# Side-chain replacements in a nanobody against a RelE/ParE family toxin

The target is a RelE/ParE family toxin from a type II toxin-antitoxin system.

Target sequence: MAKITIKPQALSQFDEIVKSVIEFTGFETSGIRLQSDIFDKIEQIAFMPLSGRAREDGTRETFVRRYRIVYDYDRQADEVIILAIIHSSRLYPRL

Starting nanobody sequence: DVQLQESGGGLVQAGGSLRLSCAASGSTISSYSIGWWRQAPGKEREFVARIIDGSTTLLADSVKGRFTISIDSAENTLALQMNRLKPEDTAVYYCFAIRRRLYWGQGTQVTVSS

This is the structural model for those sequences.
Amino acid sequence: MAKITIKPQALSQFDEIVKSVIEFTGFETSGIRLQSDIFDKIEQIAFMPLSGRAREDGTRETFVRRYRIVYDYDRQADEVIILAIIHSSRLYPRL
Amino acid sequence: DVQLQESGGGLVQAGGSLRLSCAASGSTISSYSIGWWRQAPGKEREFVARIIDGSTTLLADSVKGRFTISIDSAENTLALQMNRLKPEDTAVYYCFAIRRRLYWGQGTQVTVSS
Repeated sequence: MAKITIKPQALSQFDEIVKSVIEFTGFETSGIRLQSDIFDKIEQIAFMPLSGRAREDGTRETFVRRYRIVYDYDRQADEVIILAIIHSSRLYPRL
Repeated sequence: DVQLQESGGGLVQAGGSLRLSCAASGSTISSYSIGWWRQAPGKEREFVARIIDGSTTLLADSVKGRFTISIDSAENTLALQMNRLKPEDTAVYYCFAIRRRLYWGQGTQVTVSS
């Protein structure tokens, strides 16, 4: 399995998404399920780093529910770098 | 890099209490997004508790009112206080931390007998 690095911005985006889902739905369970699904997807990326769709800028993307995970894979270090976790309708890198 | 070391697991009767600790070496634990997961034999991992932004806590519905998560800044440890334990809480409990990398501890066994 590849090592996983999560950029500070991606971690902040992840945390904001979880809190927003809880606030919108009124249920912590909804946020916890989404958190679990995103963690599971990140571990899938670590197991198969090339499974995401290649983007024109050389990064990769994959999806979980309505969210996009944008990442880079460093083959020499065998390291996945999570760059963004954003709603699938948002443009990357318009961070 | 950080290494995570869990402690405090063991055998306890139903209704009892345990306190798990997770020590981080090499870094200040409050600079991480940190929490606990658990896995019972033959089951998927289950989220237990997490601290967001160093202050906001999330707890799974199955443990709300019974478990408390906290950071001891002086000791640089994450703690999980588990009260009114049930046989269903029997699992290996894993500490996790996220900052630049996702780190997992090796786990500590909690067994709750009826």

The target site combines a strand (K3 to I6) and nearby E79 with a helical face, where hydrophobic L11, I32 and F39 lie among charged D15, K19, E28, D40 and E43. The binder's CDR3 pairs with the strand, while its CDR2 and framework cover the helices. Numbering is sequential along each chain, without an antibody scheme. All structures and binding effects here are computed, not measured.

## I52G/F96L/I98F

The predicted verdict on I52G/F96L/I98F is a loss. In the starting baseline, binder I52 rests against target D15 and K19, F96 against target F39, and I98 against target I6, L11 and F39. The mutant cannot be placed reliably. Glycine may remove packing and phenylalanine may crowd position 98, but these effects are not separated.

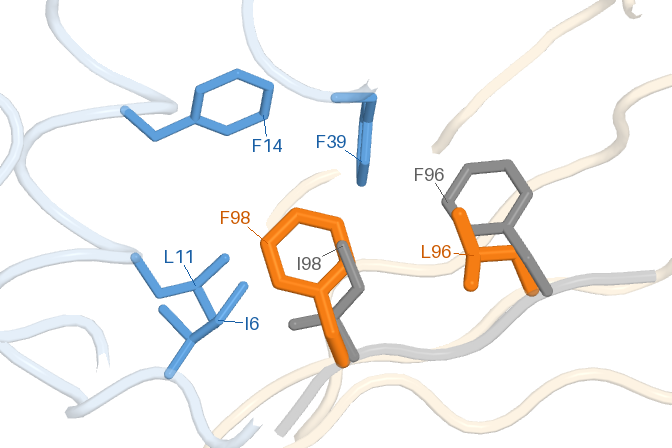
Binder I98F and F96L near target I6, L11, F14 and F39, with old side chains gray, new ones orange and target residues blue. Throughout, dashed lines are the polar contacts of just the one model drawn; the description keeps to bonds found in a majority of the models.

## R50G/D53S/L58W

Put simply, R50G/D53S/L58W is predicted to make the binder stick less tightly. Binder R50 and D53 form salt bridges with target D15 and K19, respectively, and binder L58 meets target I22. No dependable pose emerges for the mutant, which removes both charges and adds a bulky ring.

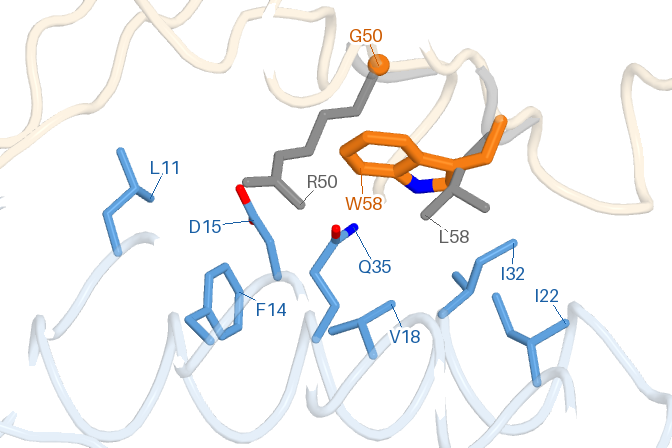
Binder L58W and R50G, overlaid on the earlier pose, near target D15, I22 and Q35.

## S31D/L59V/R100G

Versus the baseline, S31D/L59V/R100G is predicted to be a much stronger binder. Before and after, binder position 31 has no steady contact, position 59 only grazes target E28 and I32, and position 100 makes a backbone hydrogen bond to target I6. Binder R101 loses its packing against target I4 and T5. These contacts do not explain the gain. All three replacements enter the baseline.

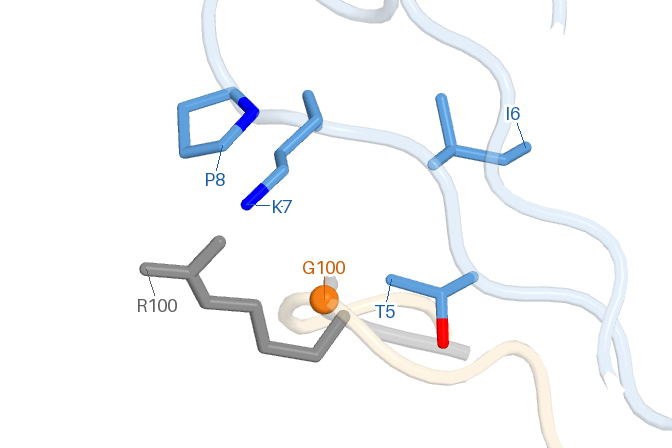
Binder R100G beside target T5, I6, K7 and P8.

## L58V

If the binder takes on L58V, its engagement is expected to be impaired. Binder L58 now lies against target I32, and valine keeps that contact. The shorter side chain may fill the space less well. Leucine stays.

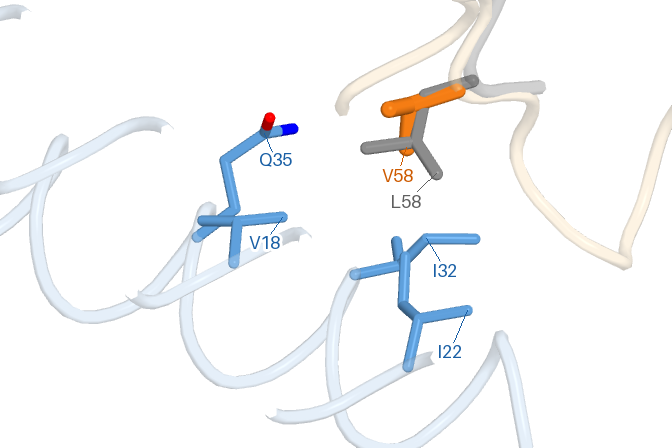
Binder L58V near target V18, I22, I32 and Q35.

## I52L

For I52L, the computed verdict is neutral. Binder I52 touches target D15 and K19, whereas leucine touches only K19. The position appears to tolerate a differently branched side chain of equal size, and the baseline keeps isoleucine.

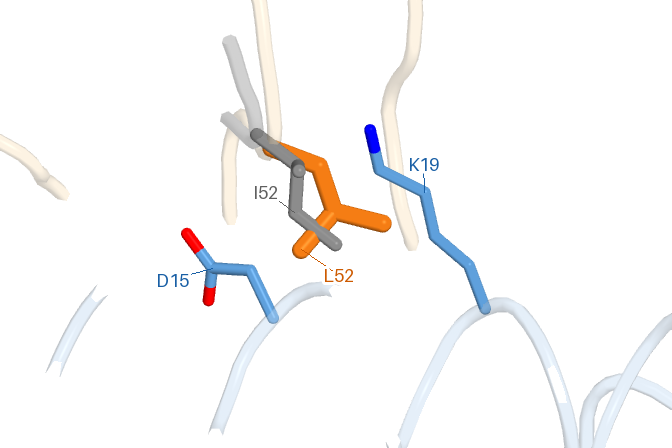
Binder I52L beside target D15 and K19.

## F96D/G100P

F96D/G100P is predicted to make the binder stick more tightly. Binder P100 keeps the backbone bond to target I6 and adds packing against target T5, while binder D96 only brushes target F39, which phenylalanine covered.

Elsewhere, binder R45 gains a salt bridge to target D40, and binder W104 a hydrogen bond to target E43. Binder R50 trades its bonds with target D15 and Q35 for contact with F39, and binder R101 loses a hydrogen bond to target T5. Proline may stiffen the loop in a shape suited to strand pairing, although its effect is not isolated. Both replacements are carried forward.

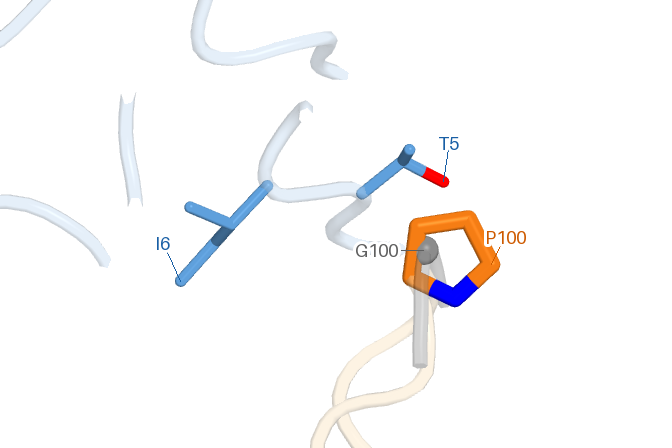
Binder G100P beside target T5 and I6.

## S33I/L58F

Against the baseline, S33I/L58F is modelled as a far weaker binder. Binder S33 sits against target L11, and binder L58 against target E28 and I32. Both replacements add bulk and could crowd the helices, but the mutant has no reliable pose to confirm this.

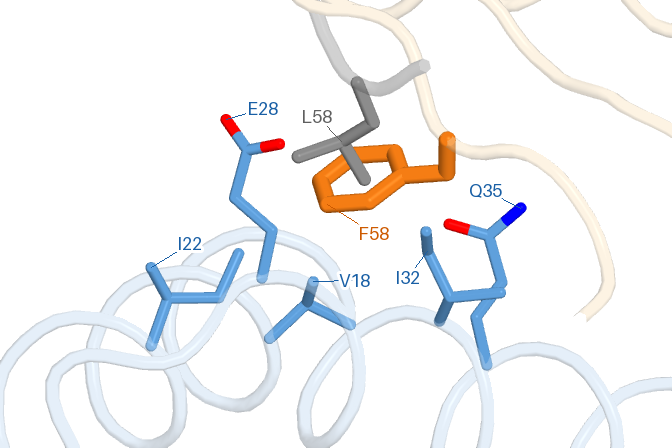
Binder L58F near target I22, E28 and I32.

## R50S/T56S/I98L

With R50S/T56S/I98L, engagement is expected to be severely impaired. Binder R50 contacts target F39, T56 grazes target K19, and I98 nestles against target I6 and L11. The mutant's placement is uncertain. Shortening the arginine or reshaping the isoleucine seems more likely to matter than trimming the peripheral threonine.

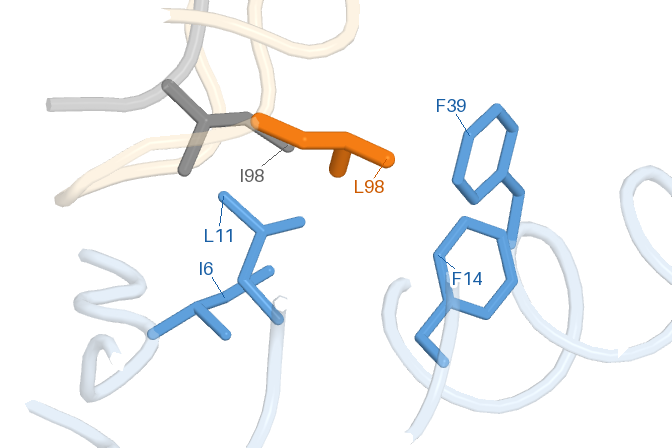
Binder I98L near target I6, L11, F14 and F39.

## L102Q

The predicted verdict on L102Q is a large loss. Binder L102 pairs its backbone with target I4 and packs against target I4 and F39. Glutamine yields no convincing pose. It could in principle make the same backbone bond, so the likely cost is a polar amide between two hydrophobic side chains.

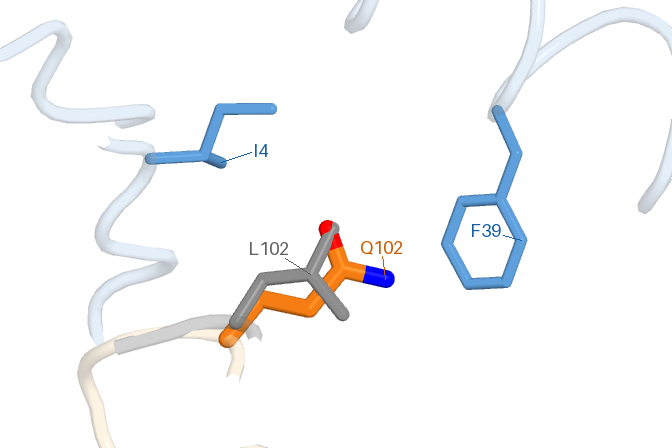
Binder L102Q beside target I4 and F39.

## D96Y

In short, D96Y is computed to tighten binding. Like aspartate, tyrosine only skims target F39. Binder R50 leaves that residue and regains its salt bridge to target D15 and its hydrogen bond to target Q35, also packing against the latter. Binder W104 loses its bond to target E43. Removing a charge beside a hydrophobic patch may help, as may the restored arginine bonds. Y96 joins the baseline.

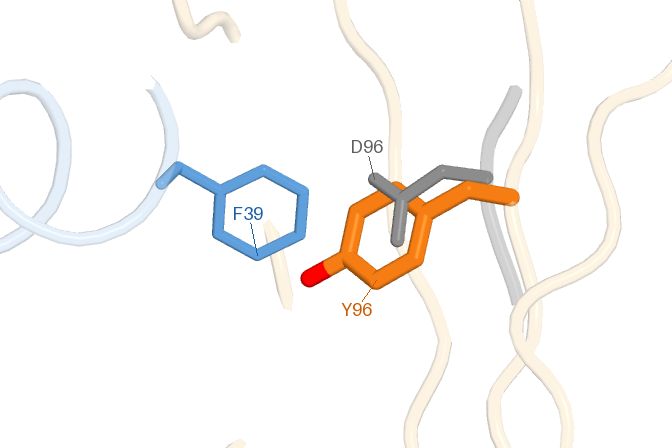
Binder D96Y beside target F39.

## I52L/R101P

Versus the baseline, I52L/R101P is predicted to bind far more weakly. Binder I52 contacts target D15 and K19, while binder R101 lies along target K3 and forms a salt bridge with target E79. The mutant has no trustworthy pose. Because I52L was neutral earlier, suspicion falls on the proline.

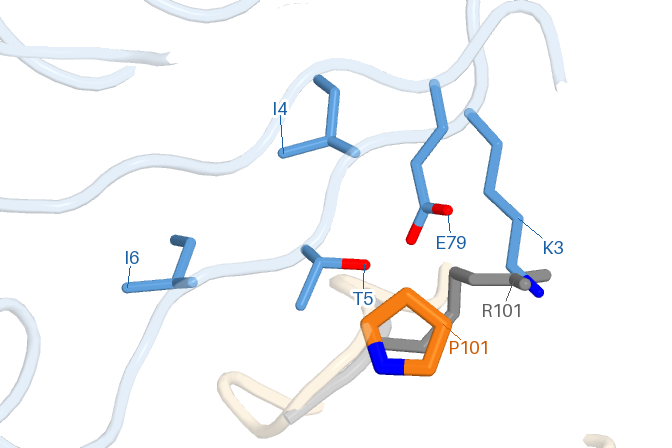
Binder R101P near target K3, I4, T5, I6 and E79.

## R101P

If the binder takes on R101P alone, its modelled engagement is greatly impaired. The pose is again unresolved, so this replacement suffices for a large loss. Proline cannot form the salt bridge to target E79, and it may distort the backbone between the binder's strand-pairing residues, P100 and L102.

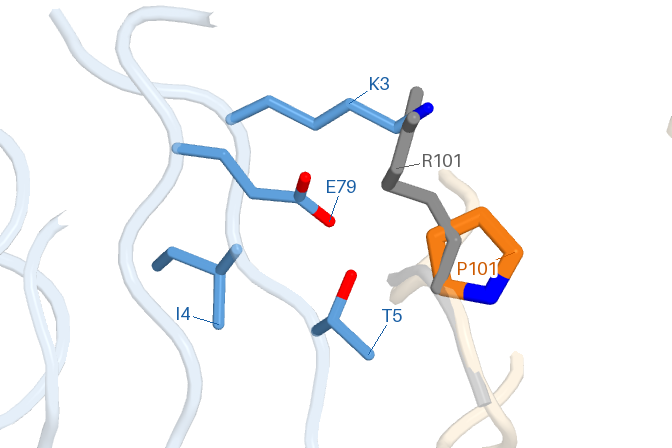
Binder R101P near target K3, I4, T5 and E79.

## L58Y

For L58Y, the computed verdict is a heavy loss. Tyrosine keeps leucine's contact with target I32, leaves E28 and reaches V18 and I22. Meanwhile, binder I52 loses contact with target K19, and binder D61 exchanges its hydrogen bond to target T29 for simple packing. The larger ring seems to gain its contacts by unsettling neighbouring ones.

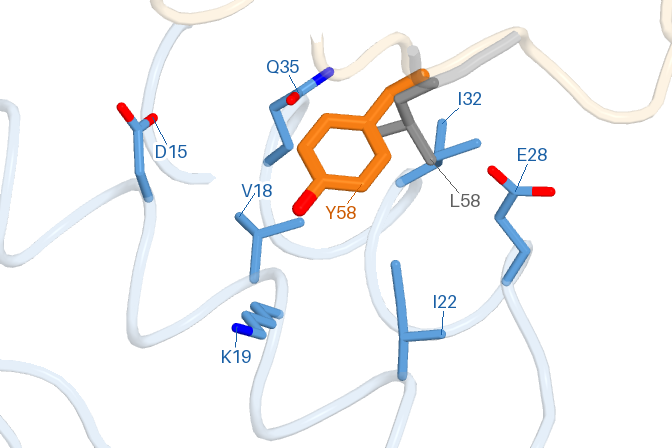
Binder L58Y near target V18, I22, E28 and I32.

## R50G/L58P/P100I

R50G/L58P/P100I is predicted to make the binder stick much less tightly. It strips away binder R50's links to target D15 and Q35, puts proline opposite target E28 and I32, and removes the ring that meets target T5. Without a credible pose, the loss cannot be apportioned.

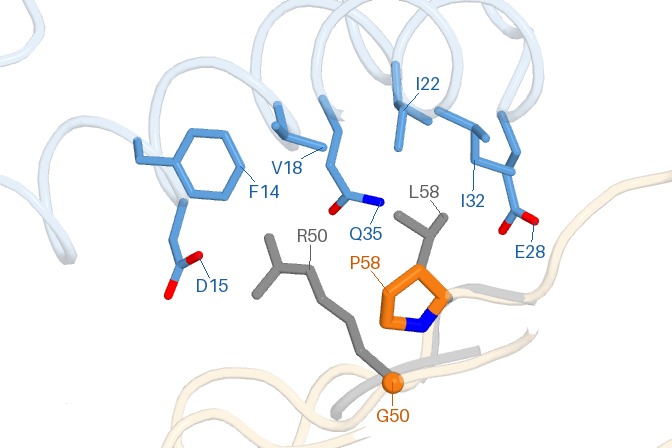
Binder L58P and R50G, overlaid on the earlier pose, near target D15, E28, I32 and Q35.

## R50L

Compared with the baseline, R50L is expected to be a far weaker binder. Leucine can supply neither the salt bridge to target D15 nor the hydrogen bond to target Q35, and the mutant cannot be positioned with confidence. This part of the site appears to need arginine's reach and polar tip.

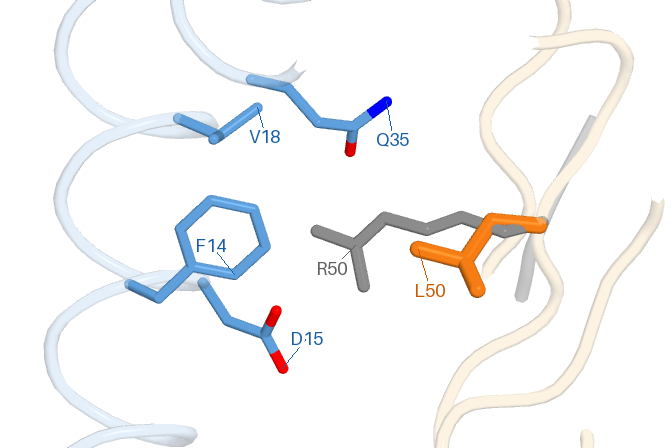
Binder R50L, overlaid on the earlier pose, near target F14, D15, V18 and Q35.

## S33D/P100S/L102Y

With S33D/P100S/L102Y, predicted engagement falls sharply. Binder position 33 brings a charge toward target L11, position 100 loses its ring beside target T5, and position 102 grows bulkier at target I4 and F39. Any of these could contribute, and no reliable pose distinguishes them.

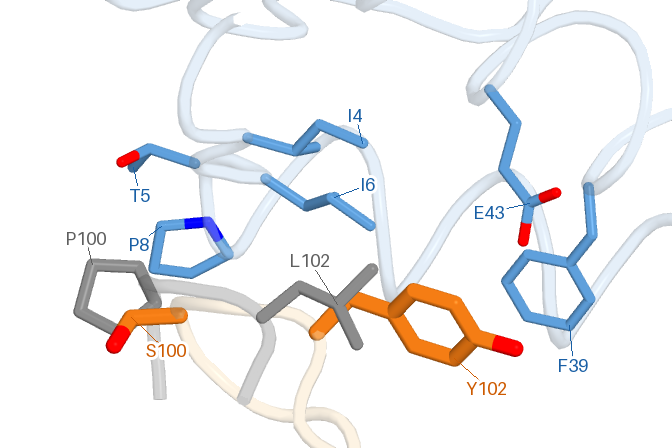
Binder P100S and L102Y near target I4, T5, I6 and F39.

## S31D/L59V/F96Y/R100P and what the target favors

The best design carries S31D/L59V/F96Y/R100P. It is predicted to bind far better than the starting nanobody, with a confidently modelled interface.

Final sequence: DVQLQESGGGLVQAGGSLRLSCAASGSTISDYSIGWWRQAPGKEREFVARIIDGSTTLVADSVKGRFTISIDSAENTLALQMNRLKPEDTAVYYCYAIRPRLYWGQGTQVTVSS

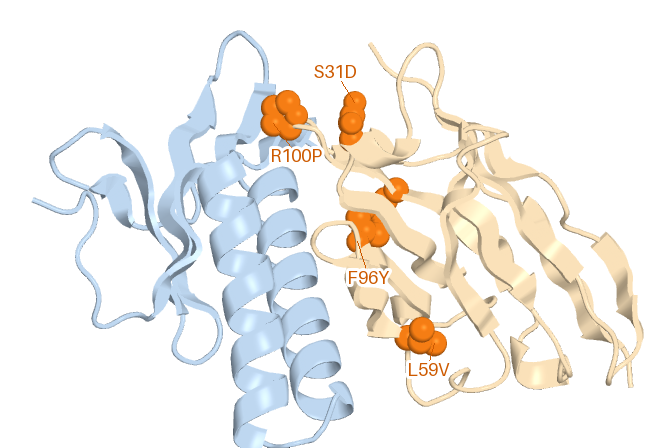
The final complex, with the target pale blue, the binder pale orange and side chains that differ from the start as orange spheres.

Along the strand, the predictions favor backbone pairing from binder positions 100 and 102 to target I6 and I4. Proline fits at 100, arginine at 101 reaches target E79, and leucine at 102 spans target I4 and F39.

On the helices, they favor binder R50 against target D15 and Q35, leucine at 58 against target I32, and isoleucine or leucine at 52. Tyrosine is preferred to aspartate at 96. Binder S33, W37, F47, I98 and W104 add packing, and R45, D53 and K64 add salt bridges, although none is tested alone.

The predictions argue against leucine at 50, valine or tyrosine at 58, proline at 101 and glutamine at 102. Other aromatics at 58, and bulk or charge at 33, also look unfavorable, but that evidence comes only from combined replacements.